# Reshaping a minibinder for an HTH luxR-type protein

The target is an HTH luxR-type domain-containing protein from Dactylosporangium.

Target sequence: MPDAEMTLIVRLLVEGAQDREIADRLHLGLRTVERRIGCTMTQYGLRNRFQLGALALHLGWLDGHDITRLIQTQQAN

Starting minibinder: MKKWEDVVDEFSKKMKISEEDYKAVKKFIKEKVLSAKSLEELLEALNELYHMLQKLKEISKKKGVEITDGELIKFLVTVLAAHKREQ

Predicted complex (target, then binder):
Amino acid sequence: MPDAEMTLIVRLLVEGAQDREIADRLHLGLRTVERRIGCTMTQYGLRNRFQLGALALHLGWLDGHDITRLIQTQQAN
Amino acid sequence: MKKWEDVVDEFSKKMKISEEDYKAVKKFIKEKVLSAKSLEELLEALNELYHMLQKLKEISKKKGVEITDGELIKFLVTVLAAHKREQ
Repeated sequence: MPDAEMTLIVRLLVEGAQDREIADRLHLGLRTVERRIGCTMTQYGLRNRFQLGALALHLGWLDGHDITRLIQTQQAN
Repeated sequence: MKKWEDVVDEFSKKMKISEEDYKAVKKFIKEKVLSAKSLEELLEALNELYHMLQKLKEISKKKGVEITDGELIKFLVTVLAAHKREQ
């Protein structure tokens, strides 16, 4: 389980937010967001953010509220 | 309850891709992504899907539809989440 900061970053990432939006919403520097994502991808040997999103779901980093929100948002289109 | 197939259908309409391309993506997701037996197998299938979707994103762009990388990530995770809920 990643720390609280990275959990929040991943939550926004899987909802489609870009790095600048993530940084703004979490009151972090853009470079901090980029570094946290990059370090995590290196740690798990990931080649793209597709794999990061799937890994987060597979390892249970996203809670039931996160999952429900994703499915409801897609449905609202 | 929304099915993962519905998520793919809705996203394909948003991308304005051909029926042929849409069916290929859906087939790949079913046969390679959702059927993966290990994390390593899943990650490899996702790398292939990523490249497929990047190519389709360029085709969509020529039709005036701009799809961001974030939207592709959201699409994928939503498909996986819907499928997991169905199990």

All structures and binding effects here are computed rather than measured, so they may be mistaken.

## Round 1

The binder changes from E to K at position 44, E to D at 71 and L to F at 72, with no predicted effect on binding. The new F72 ring settles against the target's F50, while K44 gives up a salt bridge to the target's R47. Gain and loss may cancel. The starting design remains the incumbent, the best so far.

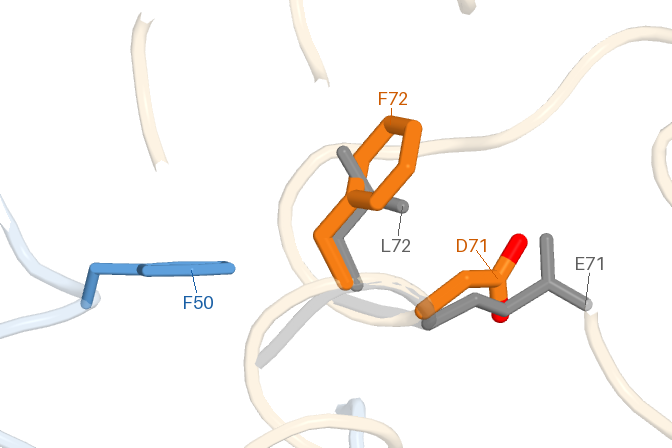
L to F at 72 and E to D at 71 near target F50, with old side chains gray, new ones orange and target residues blue. Only one of the repeated predictions is pictured each time, with dashes for its possible hydrogen bonds; only those that persist from model to model count as bonds in the text.

## Round 2

E to N at position 10 and K to N at 74 leave the calculation indifferent. Binder K74 lay against the target's E15, L70 and T73. The shorter N74 keeps E15 and hydrogen-bonds to the target's Q74 and V14 backbone, apparently an even trade of reach for polar contacts.

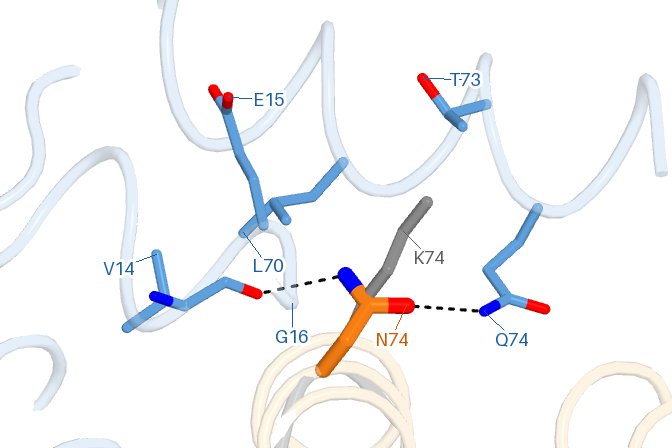
K to N at 74, with target V14, E15, L70, T73 and Q74.

## Round 3

L to F at position 39, L to Q at 43 and I to M at 73 are predicted to weaken binding. F39 adds the target's A54, but Q43 loses the target's L46, and M73 swaps the target's F50 for G53. Giving up those hydrophobic partners may be the cost.

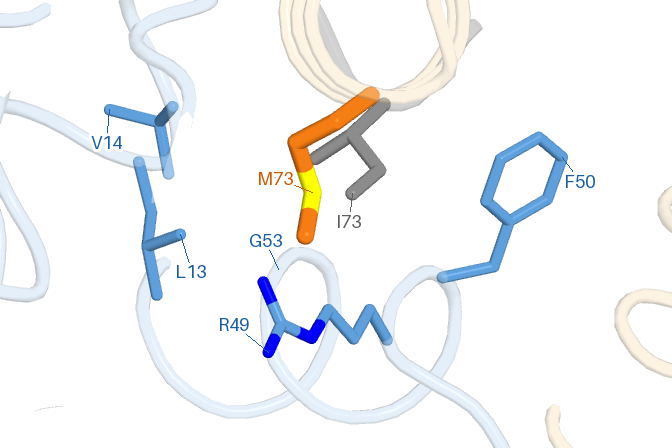
I to M at 73, with target R49, F50 and G53.

## Round 4

The calculation disfavors L to Y at position 46 combined with I to T at 73. Y46 reaches the target's F50, yet binder L49 and L53 lose touch with that ring, so the bulky tyrosine may crowd its neighbors. T73, smaller and more polar than isoleucine, exchanges the target's R49 for L13.

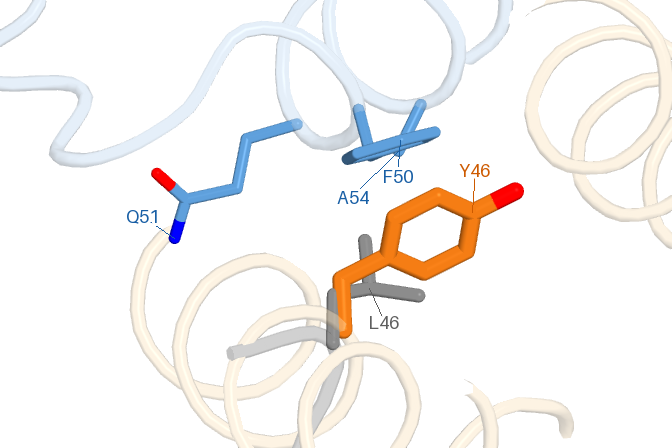
L to Y at 46, with target F50, Q51 and A54.

## Round 5

Predicted binding holds steady with E to Q at position 10 and F to Y at 11. Both positions only graze the target's Q74, before and after, which suggests they are too peripheral for such mild changes to matter.

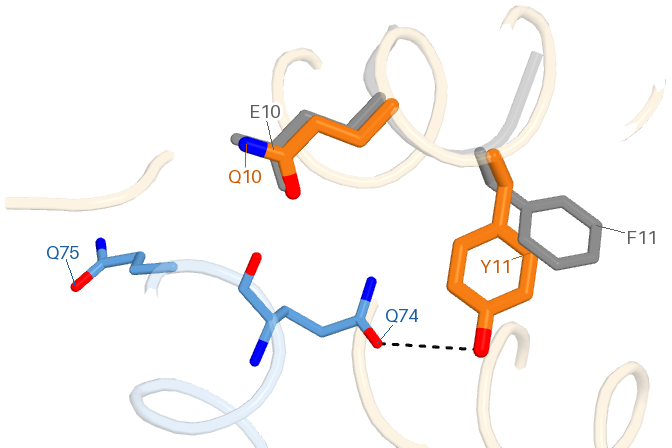
E to Q at 10 and F to Y at 11, with target Q74 and Q75.

## Round 6

K to G at position 2 and N to L at 47 are predicted to weaken binding sharply. The complex can no longer be modelled reliably, so the new contacts are unknown. Binder K2 rested on the target's I71 and Q75, and N47 hydrogen-bonded to the target's N48. Glycine removes the first side chain, and leucine's cannot make that bond. Either could be responsible.

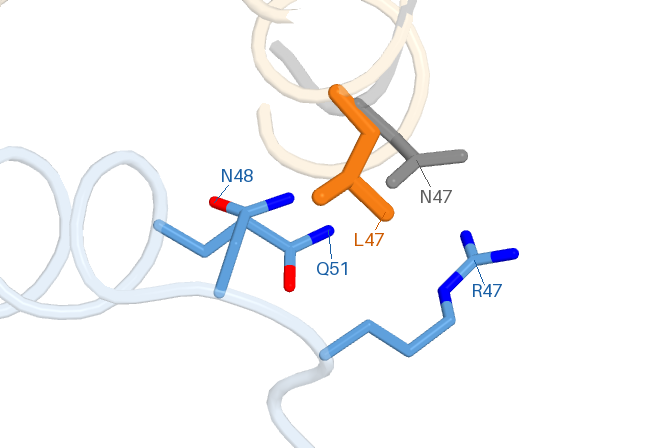
N to L at 47, laid onto the earlier design's pose, with target R47, N48 and Q51.

## Round 7

N to F at position 47, G to R at 70 and K to F at 74 are strongly disfavored by the calculation. Again there is no trustworthy bound structure. Position 47 once more turns hydrophobic beside the target's polar R47 and N48. However, a large arginine near the target's G16, or a ring replacing the lysine beside its E15, could also be disruptive.

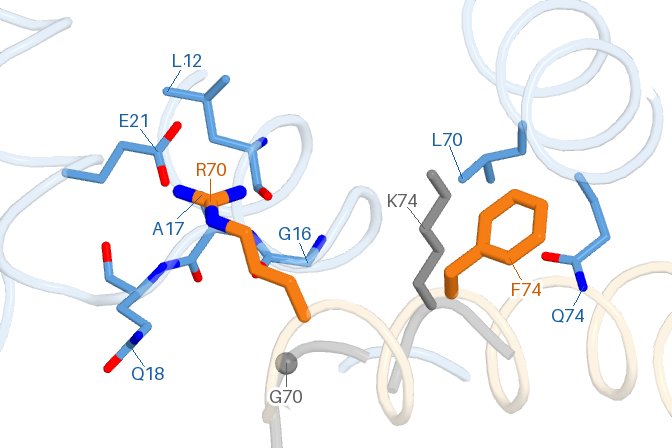
K to F at 74 and G to R at 70, laid onto the earlier design's pose, with target G16, Q18, L70 and Q74.

## Round 8

With L to R at position 80, A to S at 82 and R to Q at 85, predicted binding weakens. Binder L80 sat against the target's A54 and L57. R80 keeps L57 and hydrogen-bonds to the A54 backbone, but brings charge to a hydrophobic patch. Q85 also loosens the hold on the target's I71, so the blame may be shared.

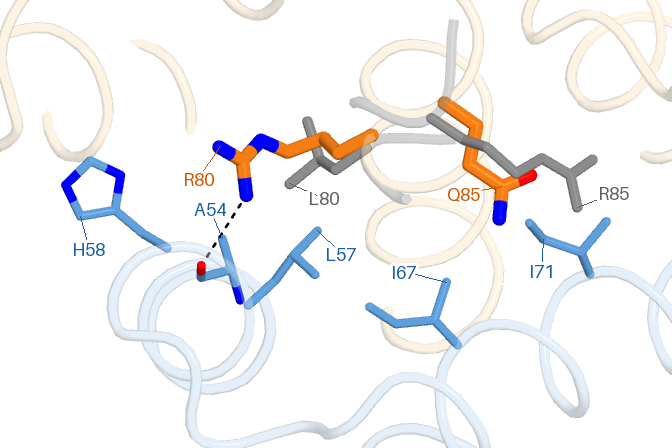
L to R at 80 and R to Q at 85, with target A54, L57 and I71.

## Round 9

L to D at position 43 and L to F at 72 are disfavored by the calculation. D43 retains the backbone hydrogen bond to the target's Q51 but loses leucine's packing against target L46 and Q51. F72 meets the target's F50, as it did without evident harm in round 1, making the short, charged aspartate the likelier cause.

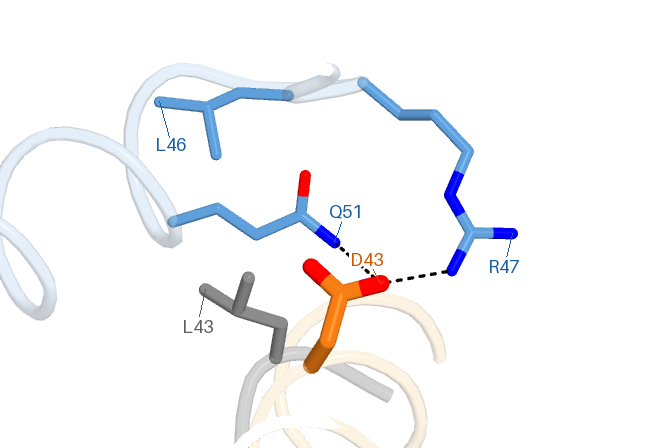
L to D at 43, with target L46, R47 and Q51.

## Round 10

Y to E at position 50 and D to E at 69 are predicted to strengthen binding, and this design becomes the incumbent. E50 touches the target's N48 and F50, just as tyrosine did. The longer E69 now brushes the target's Q18 and F50, and binder A81 gains the target's I71. Extra negative charge near the target's R47 and R49 might help, but the contacts offer no clear explanation.

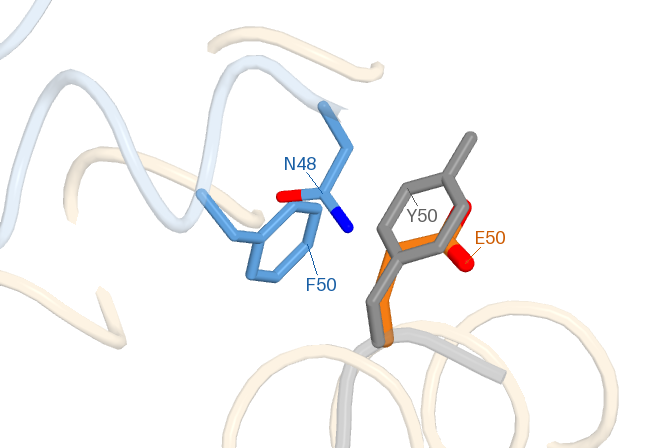
Y to E at 50, with target N48 and F50.

## Round 11

A large drop in predicted binding follows F to S at position 11, E to W at 44 and L to Y at 76. S11 and W44 make no lasting target contact, and the salt bridge to the target's R47 is gone. Y76 extends from the target's F50 to A54, possibly wedging too much bulk and a hydroxyl into a hydrophobic space.

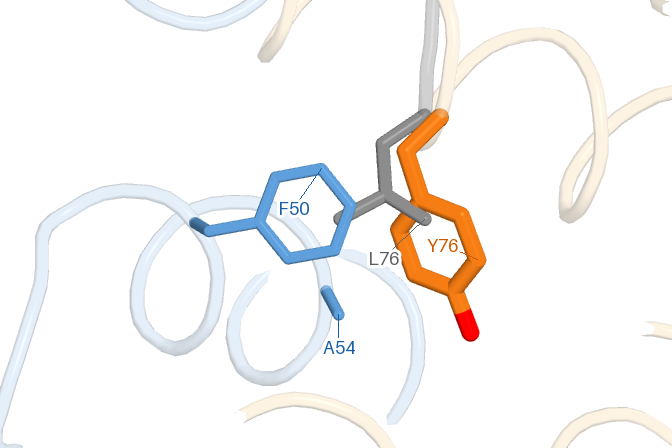
L to Y at 76, with target F50 and A54.

## Round 12

The calculation disfavors K to F at position 14, L to V at 43 and R to Q at 85. F14 loses a faint contact with the target's N77, while V43 and Q85 keep their partners, target Q51 and I71. Binder T78 slips off I71, but the contacts otherwise explain little.

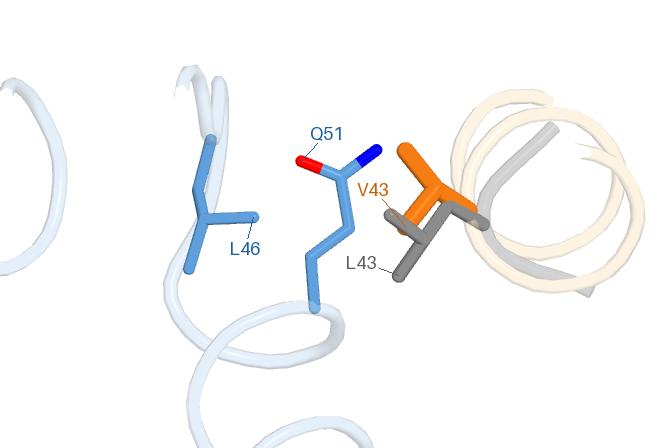
L to V at 43, with target L46 and Q51.

## Round 13

K to R at position 14, N to K at 47 and E to R at 69 are neither favored nor disfavored. K47 and R69 put positive charges beside the target's R47 and R49. Any repulsion may be offset by R14 resting on the target's N77 and binder E50 hydrogen-bonding to the target's N48.

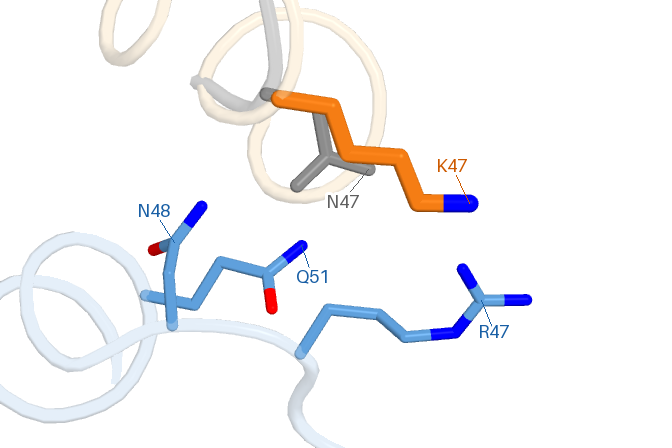
N to K at 47, with target R47, N48 and Q51.

## Round 14

K to G at position 74 and T to F at 78 are predicted to weaken binding greatly. Glycine abandons lysine's packing on the target's E15 and L70, and tends to destabilize helices. F78 keeps threonine's partners, target I71 and Q74, but binder V7, A81 and R85 all lose contact with that stretch. The ring may be propping the interface open.

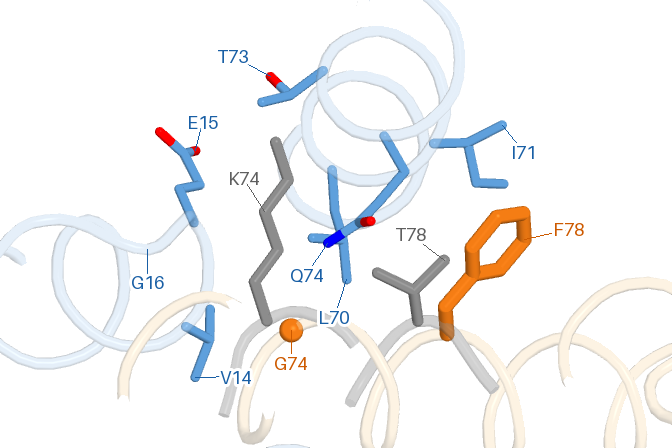
K to G at 74 and T to F at 78, with target E15, L70, I71 and Q74.

## Round 15

K to I at position 2, I to V at 73 and K to N at 74 make no appreciable difference to predicted binding. I2 keeps the target's I71 and Q75, so charge seems dispensable there. V73 holds the target's R49 and F50 and adds L13, while N74 repeats its hydrogen bonds from round 2.

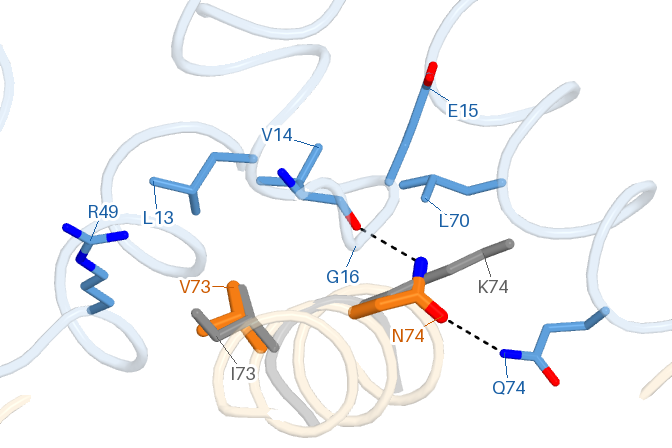
K to N at 74 and I to V at 73, with target L13, V14, E15, R49 and Q74.

## Round 16

The calculation is unmoved by K to Q at position 2, E to D at 10 and K to R at 74. R74 preserves lysine's packing on the target's E15 and L70, reaches its N77 and hydrogen-bonds to the E15 backbone. That may compensate for Q2 drawing away from the target's I71 and Q75.

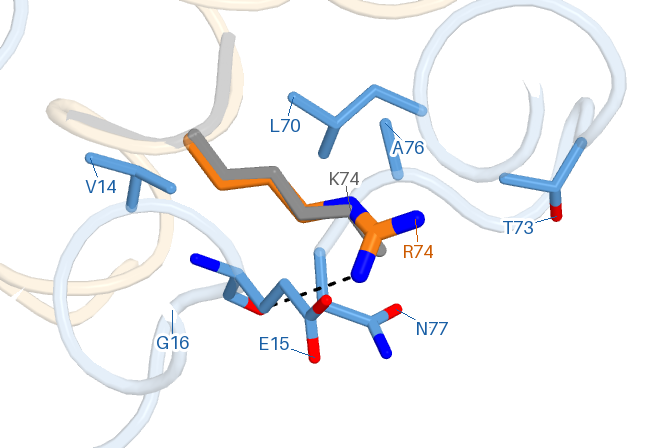
K to R at 74, with target E15, L70 and N77.

## Round 17

N to D at position 47 and K to A at 57 leave predicted binding about level. D47 keeps the hydrogen bond to the target's N48 and trades one to its Q51 for a salt bridge with its R47. Binder position 57 stays clear of the target. With both D and K tolerated at 47, polarity seems to matter more than charge.

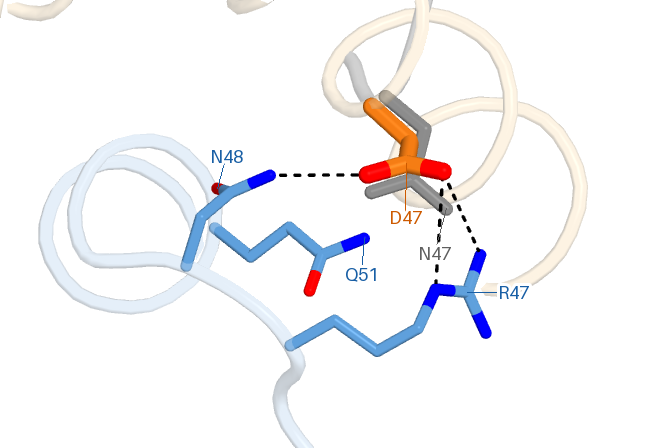
N to D at 47, with target R47, N48 and Q51.

## Round 18

F to S at position 11, E to Q at 44 and E to K at 69 are neutral in the calculation. None of the new residues holds a steady target contact, and the salt bridge to the target's R47 disappears. Since that loss and S11 are tolerated here, Y76 or W44 becomes the likelier cause of the drop in round 11.

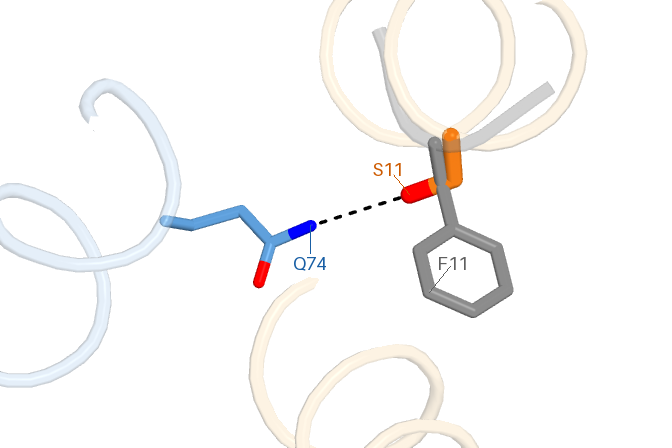
F to S at 11, with target Q74.

## Round 19

K to D at position 14, L to V at 46 and K to R at 84 are favored by the calculation, giving a new incumbent. Binder L46 had contacted only the target's Q51, whereas the compact V46 also meets its F50 and A54. R84 turns a glancing contact with the target's L57 into a hydrogen bond to its backbone, and D14 makes no steady contact. A closer fit is plausible, though no change is tested alone.

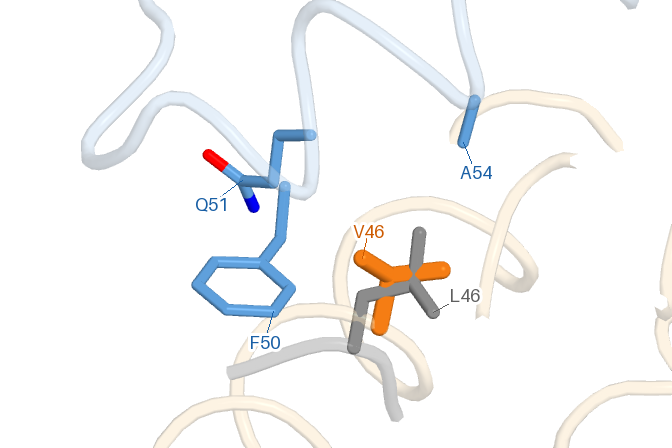
L to V at 46, with target F50, Q51 and A54.

## The resulting design

The best design overall carries the changes from rounds 10 and 19: D14, V46, E50, E69 and R84. It is predicted to bind more strongly than the start, with a confidently modelled interface.

Final sequence: MKKWEDVVDEFSKDMKISEEDYKAVKKFIKEKVLSAKSLEELLEAVNELEHMLQKLKEISKKKGVEITEGELIKFLVTVLAAHRREQ

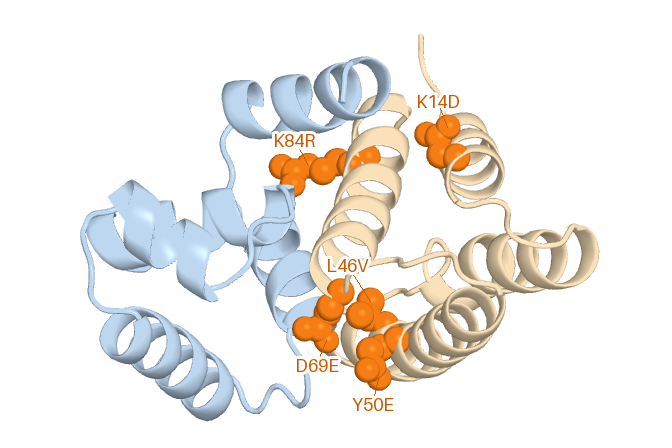
The whole final complex, with the target pale blue, the binder pale orange and side chains that differ from the start as orange spheres.

## What this target wants

The predictions favor a modestly sized hydrophobic surface on the binder's third and fourth helices. Binder V46, L53, L72, I73 and L76 gather around the target's F50, while V77 and L80 cover its V14, G53, A54 and L57. Binder L39 meets the target's L55 and H58, and T78, A81 and R85 meet its I71. Leucine looks best kept at 43, against the target's Q51, since every design replacing it is disfavored.

Around that core, the predictions favor polar side chains: N, D or K at 47, and K, R or N at 74. Glutamates at 50 and 69 are favored as a pair, as is R84 alongside V46 and D14. The salt bridge from position 44 appears optional.

The predictions argue against aromatic bulk at 46, 76 or 78, hydrophobic residues at 47, charge at 43 or 80, and glycine at 2 or 74. Each of these appears only alongside other changes, so the individual warnings remain inferences.